# Nanobody mutations against a DUF3781 protein

The target was a DUF3781 domain-containing protein from Bacillota.

Target sequence, possibly a single domain: MSKQSVILELIRTHICYTPRVFQRINKKLAVNLSEVEIKDLVNHILIQPDEIKRCGKNYYIRSRKARIELTVNAGNYRLITASKYTEVDGF

Starting nanobody, numbered sequentially rather than by an antibody scheme: QLQLVESGGGLVQAGGSLRLSCTASGSADGMGWFRQGPGKEREFVAVIDASGTTTYYVDSVKGRFTISRDNAKNTLYLQMNSLKSEDTAVYYCAADAIIDGEVYTYWGKGTRVTVSS

Co-folded model of the target and the binder:
Amino acid sequence: MSKQSVILELIRTHICYTPRVFQRINKKLAVNLSEVEIKDLVNHILIQPDEIKRCGKNYYIRSRKARIELTVNAGNYRLITASKYTEVDGF
Amino acid sequence: QLQLVESGGGLVQAGGSLRLSCTASGSADGMGWFRQGPGKEREFVAVIDASGTTTYYVDSVKGRFTISRDNAKNTLYLQMNSLKSEDTAVYYCAADAIIDGEVYTYWGKGTRVTVSS
């Protein structure tokens, strides 16, 4: 499923990181990844996400394969956090 | 349902210029231009965010194409300068809309650009 969207293209090309976000992501995902490994993970999710939502000031991008949701600020494309999620749709 | 109507396509000689327009039936979040050349898959050309301040272009058009939008008119533009035969394609307007938090992408029917040598 190839998702072509304007918002996804903007996120993919402008996503940015603060130093603190890497420690936050490791804590939230219960992993111990380097900065490069986290950036690679995020980039893989952004290639073909399953769902993109906007709520308030943030985009929420989900990958079912990775079981991860990214939170990205819609104004400056800053990665806020990454969290594990359990799919709770109408199955 | 967001409706998008492109205009401004046509036949132009290499080195020439064209300006494409796309009028949306209502407000859009991000907007952009994609194109599909003969026998090729549709590819990204340029995108612009809702405020009109953040843009991104495919490398092959950087410095030659300029994307812009007029939100008062719900209209997207693509100024195409220094056109090359490789720019020959049907150009599609795309716009994202947010409905109940979900992001949906809408497409126009396209406008044909032919660049002759």
């Amino acid at each position: 499923m190839s998702k072509q969207s304007v918002i996804l293209e903007l996120i993919r090309t402008h996503i940015c990181y603060t130093p603190r976000v890497f420690q936050r992501i490791n804590k939230k995902l219960a992993v111990n990844l380097s900065e490069v490994e986290i950036k690679d993970l995020v980039n893989h999710i952004l290639i073909q996400p399953d769902e993109i939502k906007r709520c308030g000031k943030n985009y929420y991008i989900r990958s079912r394969k990775a079981r991860i949701e990214l939170t990205v600020n819609a104004g400056n494309y800053r990665l806020i956090t990454a969290s594990k999620y359990t799919e709770v749709d109408g199955f | 349902q967001l409706q998008l109507v492109e205009s401004g396509g046509g036949l132009v000689q290499a080195g020439g210029s064209l300006r494409l327009s796309c009028t949306a039936s209502g407000s859009a979040d991000g907007m952009g231009w994609f194109r599909q050349g003969p026998g090729k898959e549709r590819e990204f050309v340029a995108v612009i965010d809702a405020s009109g301040t953040t843009t991104y272009y495919v490398d092959s058009v950087k410095g030659r194409f300029t994307i812009s939008r007029d939100n008062a008119k719900n209209t997207l533009y693509l100024q195409m300068n220094s056109l090359k035969s490789e720019d020959t394609a049907v150009y599609y307007c795309a716009a994202d809309a947010i409905i109940d938090g979900e992001v949906y992408t809408y497409w126009g029917k396209g406008t044909r650009v032919t660049v002759s040598s």

All structures here were predicted, and every binding outcome was computed from them rather than measured.

## Design 1: Ile98Asp

Ile98Asp, in the binder's CDR3 loop, was predicted to be very harmful. Isoleucine had rested against target Arg54. Although aspartate could in principle pair with arginine, no reliable binding pose emerged, suggesting that the nonpolar contact mattered.

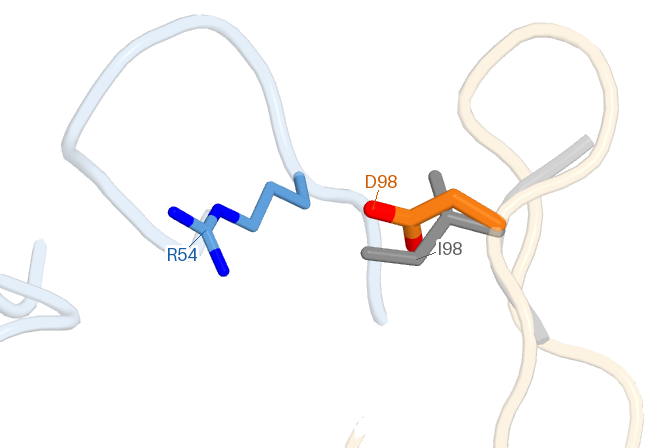
Ile98Asp overlaid on the earlier pose near target Arg54, with the old side chain gray, the new one orange and the target blue. These views use one predicted model apiece and draw its polar contacts as dashes; a bond that most other predictions lack is treated as absent in the text.

## Design 2: Asp96Ile

Asp96Ile, also in CDR3, made predicted affinity much lower. Aspartate had touched the target's helical Val6 and Ile7 and hydrogen-bonded to their backbone. The new complex was uncertain, perhaps because a bulky hydrophobic group suited that polar backbone poorly.

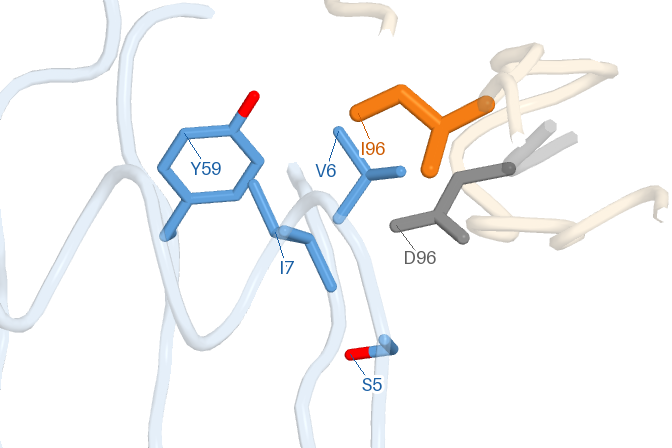
Asp96Ile beside target Ser5, Val6, Ile7 and Tyr59.

## Design 3: Val47Trp

With Val47Trp, at the edge of CDR2, the modelled interaction became far weaker. Valine had fitted against Val6, Glu9 and Leu10 on the target helix. Tryptophan was probably too large for this space, and the binder could not be placed reliably.

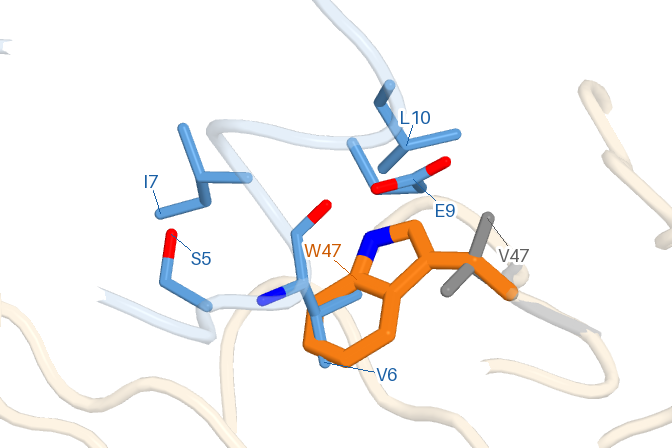
Val47Trp superimposed on the earlier pose, with target Val6, Glu9 and Leu10.

## Design 4: Thr54Leu

Thr54Leu in CDR2 was predicted to be harmless, but brought no gain and was not kept. Leucine met target His14 and Tyr77, as threonine had. Elsewhere, binder Ile98 gained contact with target Ile7, and binder Glu102 no longer lay near the like-charged target Glu51. Binder Val103, however, lost its backbone hydrogen bond with target Ile52 and its contact with Lys53.

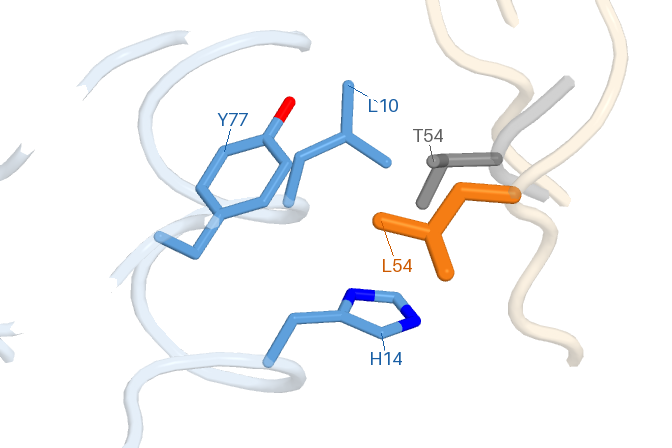
Thr54Leu with target Leu10, His14 and Tyr77.

## Design 5: Ile98Val and Gly101Thr

Predicted affinity was far lower with Ile98Val and Gly101Thr, and no dependable complex emerged. Both original CDR3 residues had engaged target Arg54, isoleucine through packing and glycine through a hydrogen bond between backbones. A shorter side chain at 98 or reduced backbone freedom at 101 could have been responsible.

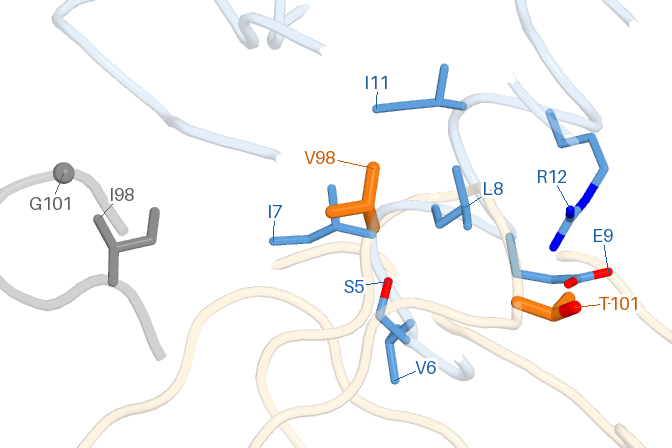
Ile98Val and Gly101Thr laid onto the earlier pose, with target residues including Val6, Ile7 and Glu9.

## Design 6: Asp96Ser

Asp96Ser left predicted affinity about the same and was not retained. Serine still touched target Ile7 but lacked aspartate's hydrogen bonds to the helix backbone. Binder Asp29 also lost its contacts with target Ile7 and Tyr59, and binder Val103 its backbone bond with target Ile52. Aspartate's hydrogen bonds therefore seemed dispensable when the replacement was small and polar.

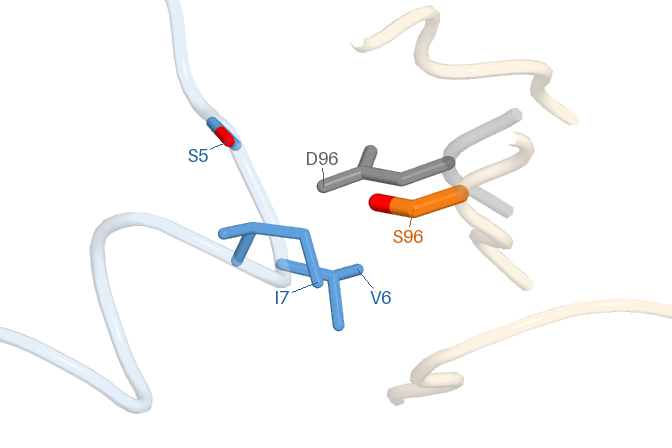
Asp96Ser next to target Ser5, Val6 and Ile7.

## Design 7: Asp29Trp and Asp49Phe

Together, Asp29Trp in CDR1 and Asp49Phe in CDR2 were predicted to be severely harmful. Binder Asp29 had touched target Ile7, formed a salt bridge with Arg54 and hydrogen-bonded to Tyr59, while binder Asp49 had lain against target Leu10. Lost polar contacts or aromatic bulk at either site might explain why the pose became uncertain.

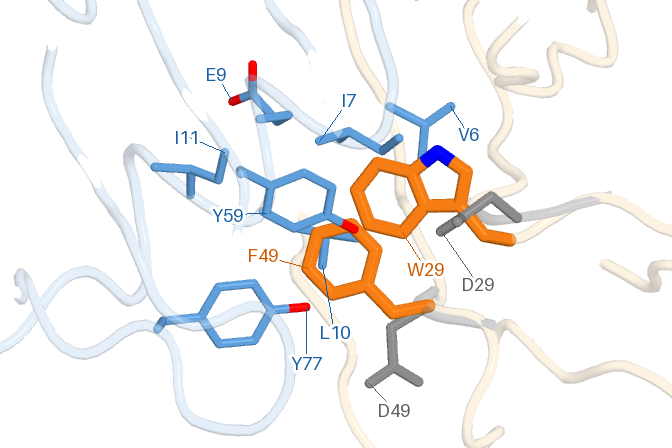
Asp29Trp and Asp49Phe overlaid on the earlier pose, with target Ile7, Leu10, Tyr59 and Tyr77.

## Design 8: Asp29Phe and Val103Trp

The modelled interaction got weaker with Asp29Phe and Val103Trp. Phenylalanine touched target Arg54 but could not reproduce the salt bridge or the bond to Tyr59. In CDR3, tryptophan kept valine's contacts with target Ile7 and Ile52 and reached Tyr59, but lost Lys53 and the backbone bond with Ile52. Binder Arg42 also let go of target Gln4, and binder Val47 of target Glu9. Neither mutation could be blamed alone.

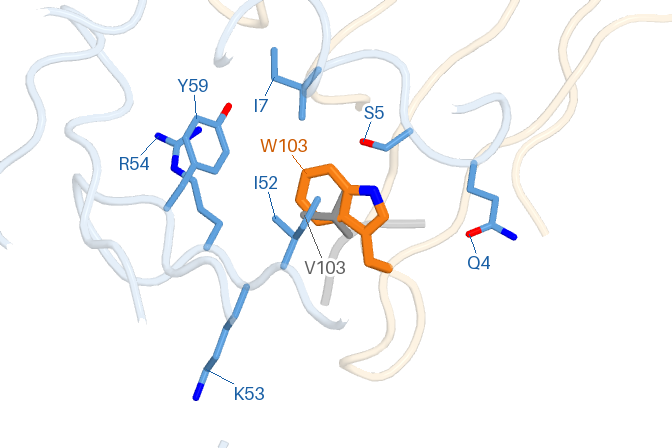
Val103Trp among target Ile7, Ile52, Lys53 and Tyr59.

## Design 9: Gly32Val and Glu102Tyr

Gly32Val, just after CDR1, and Glu102Tyr in CDR3 lowered predicted affinity. Valine made fuller contact with target Val6, which glycine had only grazed. Tyrosine lay against target Glu51, Lys53 and Phe91, giving up glutamate's salt bridge to Lys53. The added packing apparently did not offset the losses, which included binder Arg42's hydrogen bonds to target Gln4 and binder Val47's contact with target Val6.

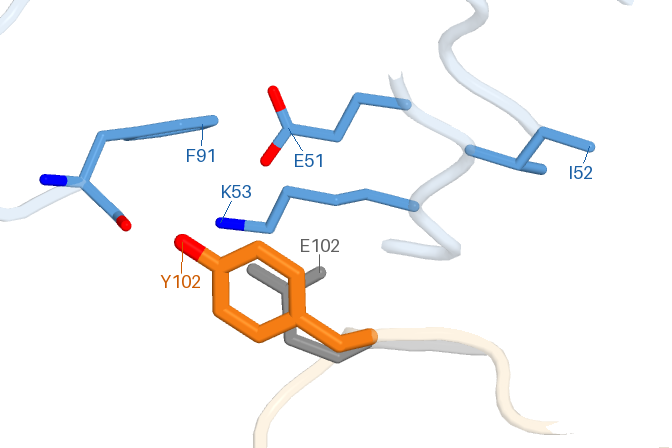
Glu102Tyr with target Glu51, Ile52, Lys53 and Phe91.

## Design 10: Val47Phe and Asp96Met

Combining Val47Phe with Asp96Met made the modelled interaction much weaker. Valine had met target Val6, Glu9 and Leu10, and aspartate had bonded to the backbone of target Val6 and Ile7. No trustworthy pose remained, possibly because one or both larger side chains crowded the helix.

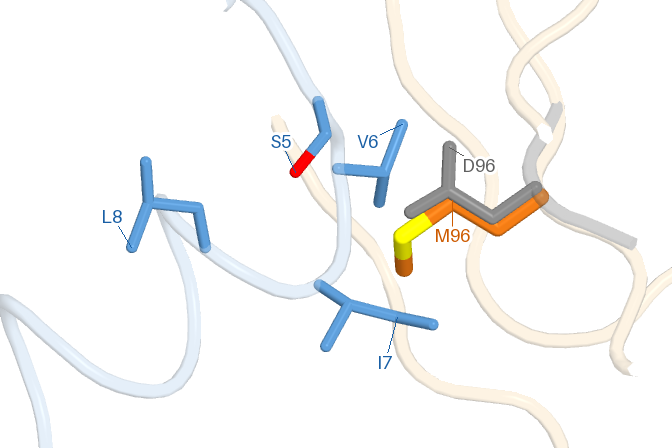
Asp96Met laid onto the earlier pose near target Ser5, Val6, Ile7 and Leu8.

## Design 11: Gly32Ala and Ile98Phe

The pair Gly32Ala and Ile98Phe was predicted to be highly harmful. Glycine had just brushed target Val6, and isoleucine had leaned on target Arg54. Either the added methyl group or the rigid ring may have spoiled the fit, but the complex was too uncertain to reveal new contacts.

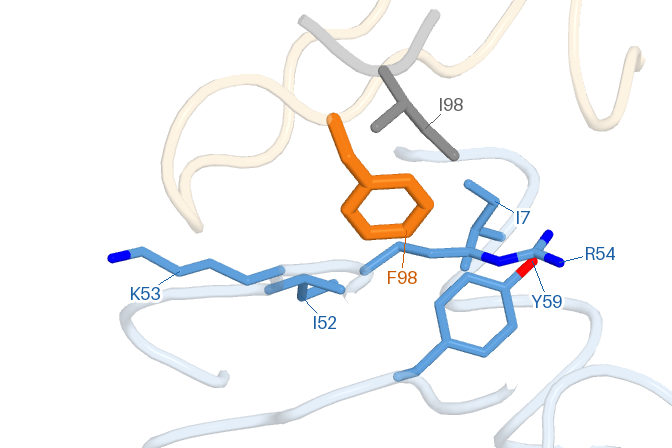
Ile98Phe superimposed on the earlier pose near target Ile7, Arg54 and Tyr59.

## Design 12: Thr55Val

Predicted affinity was essentially unchanged by Thr55Val, at the end of CDR2. Both residues hydrogen-bonded to target His14 through their backbone, which likely explained why the hydroxyl was expendable. The starting sequence remained the best design so far.

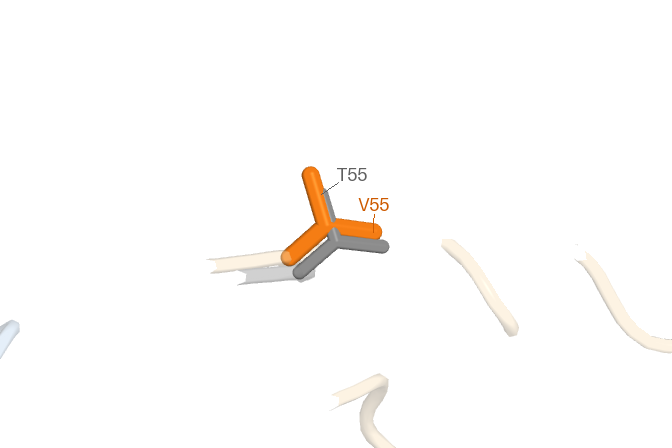
Thr55Val, with no target residue close enough to be drawn.

## Design 13: Gly30Ala and Glu102Leu

Gly30Ala in CDR1 and Glu102Leu were together predicted to be helpful, giving the best design so far. Alanine nestled against target Val6 and Ile7, where glycine had hardly reached Val6. Leucine touched target Glu51 and Lys53, removing both the like-charge pairing with the former and the salt bridge with the latter. Binder Asp29 lost its bond to target Tyr59, and binder Arg42 its backbone bond to target Gln4. Better helix packing, less repulsion or both could have produced the gain, and both mutations were carried forward.

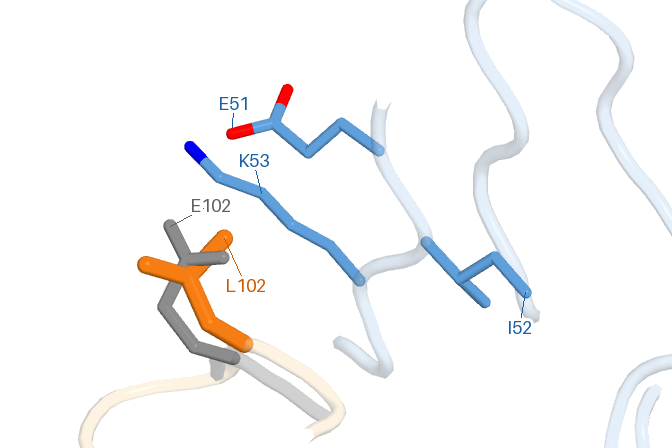
Glu102Leu beside target Glu51, Ile52 and Lys53.

## Design 14: Ala30Arg and Val103Thr

Ala30Arg with Val103Thr gave much lower predicted affinity than the best design so far, and no reliable pose. Alanine had sat against target Val6 and Ile7, probably a poor place for a long, charged side chain. Valine had touched target Ile7 and Ile52, with its backbone bonded to Lys3 and Ile52, so threonine may have brought a hydroxyl into nonpolar surroundings. The two effects were not separated.

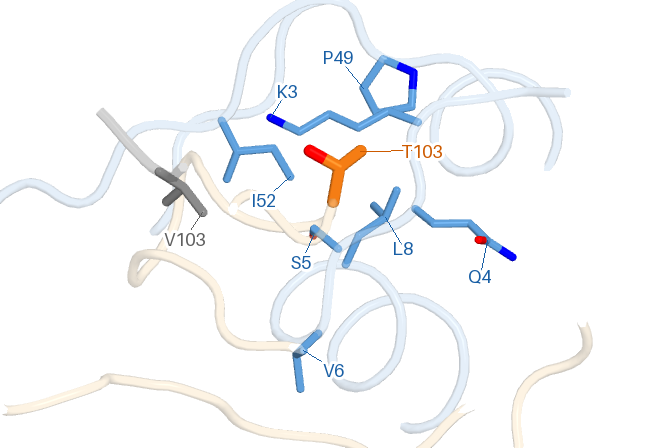
Val103Thr overlaid on the earlier pose, with target Lys3, Gln4 and Ile52.

## Design 15: Asp96Leu

Asp96Leu was predicted to be very harmful. Aspartate had contacted target Ser5, Val6 and Ile7, bonding to the backbone of the last two. With leucine the binder had no convincing placement, again suggesting that this site disfavored hydrophobic bulk.

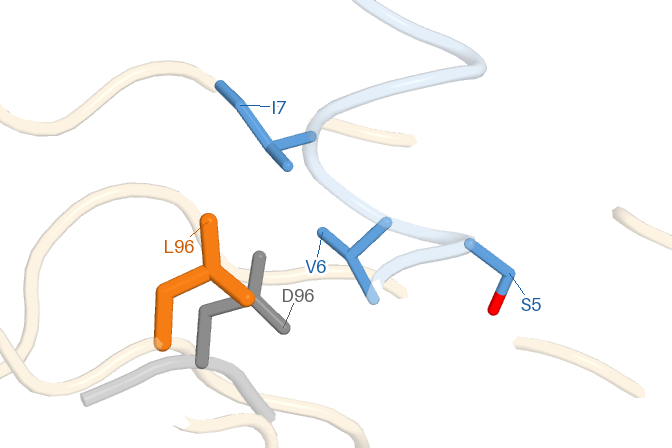
Asp96Leu with target Ser5, Val6 and Ile7.

## Design 16: Val47Asn

After Val47Asn, the modelled interaction was far weaker and the pose uncertain. Valine had lain against target Val6, Glu9 and Leu10. Asparagine is similar in size but polar, so the position appeared to need hydrophobicity as well as compactness.

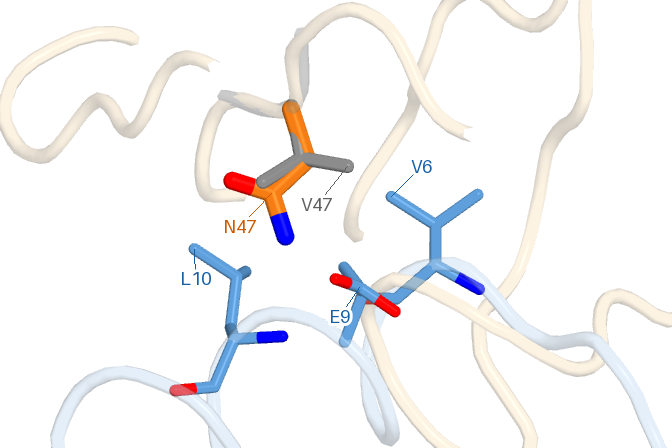
Val47Asn laid onto the earlier pose beside target Val6, Glu9 and Leu10.

## Design 17: Leu102Asp

Leu102Asp raised predicted affinity and was carried forward. Aspartate exchanged leucine's contacts with target Glu51 and Lys53 for a salt bridge to Lys53. Being shorter than the original glutamate, it may have reached the lysine with less repulsion from Glu51. Binder Asp29 and Asp49 gained hydrogen bonds to target Tyr59 and Tyr77, respectively. Meanwhile, binder Asp29 and Asp96 lost packing against target Ile7, and binder Phe34 against target Gln4.

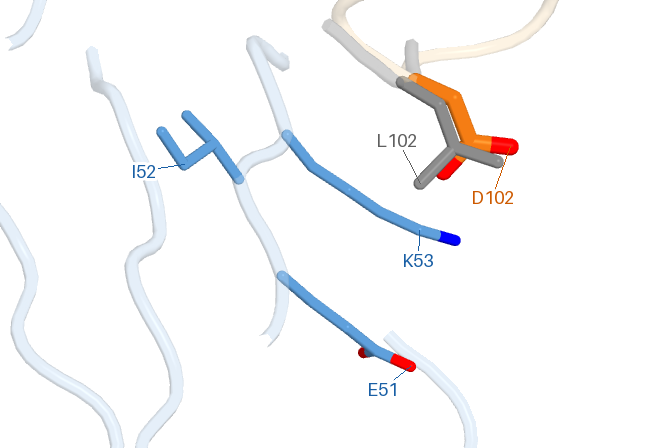
Leu102Asp near target Glu51, Ile52 and Lys53.

## Design 18: Tyr56Arg

Tyr56Arg, just beyond CDR2, left the modelled interaction about as strong and was not kept. Tyrosine had touched target Thr13 and His14, whereas arginine met only Thr13. The aromatic contact with His14 thus seemed nonessential.

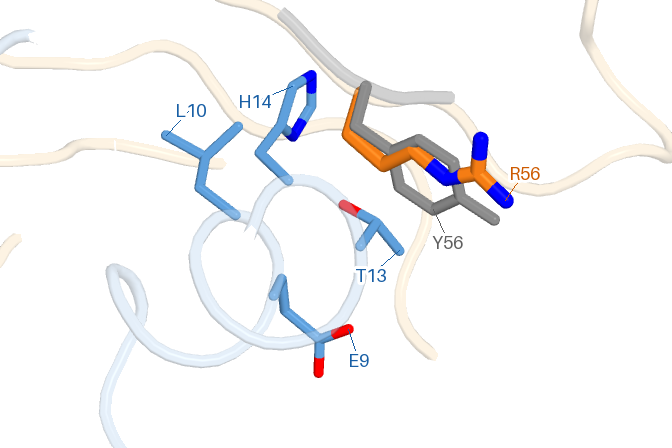
Tyr56Arg with target Glu9, Leu10, Thr13 and His14.

## Final design: Gly30Ala and Glu102Asp

Design 17 was the best overall. It differed from the start by Gly30Ala and Glu102Asp, with much higher predicted affinity and a confidently modelled interface.

Final sequence: QLQLVESGGGLVQAGGSLRLSCTASGSADAMGWFRQGPGKEREFVAVIDASGTTTYYVDSVKGRFTISRDNAKNTLYLQMNSLKSEDTAVYYCAADAIIDGDVYTYWGKGTRVTVSS

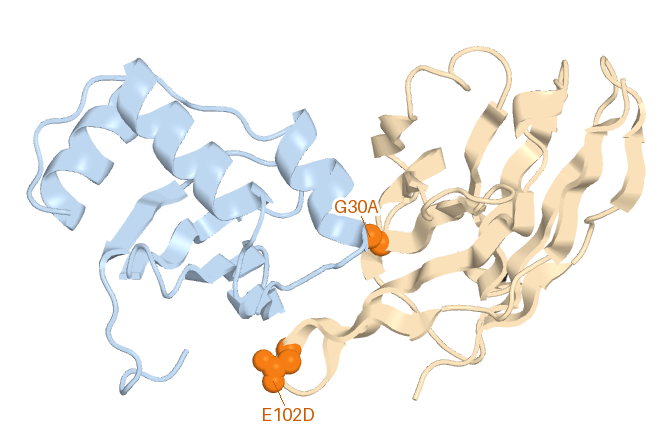
The final complex, with the target pale blue, the binder pale orange and the Gly30Ala and Glu102Asp side chains as orange spheres.

## What the predictions favored

Against the target helix bearing Val6, Ile7, Glu9 and Leu10, the predictions favored compact binder side chains. Position 47 preferred valine to bulky tryptophan or polar asparagine. Position 96 accepted aspartate or serine, but not isoleucine or leucine. Alanine at 30 added nonpolar contact, although its contribution was never isolated.

Along the target strand from Ile52 to Arg54, the favored binder made backbone hydrogen bonds through Gly101 and Val103. Its Ile98 lay against target Arg54, and its Asp29 and Asp102 formed salt bridges with target Arg54 and Lys53, respectively. Aspartate was preferred to leucine at 102 but was strongly disfavored at 98, so a nearby positive charge did not by itself justify an acidic residue.

Binder positions 54, 55 and 56, near target His14, each tolerated the one substitution tried. Elsewhere, the predictions argued against adding aromatic bulk: every design that introduced a ring at 29, 47, 49, 98, 102 or 103 fared worse, though most carried a second mutation.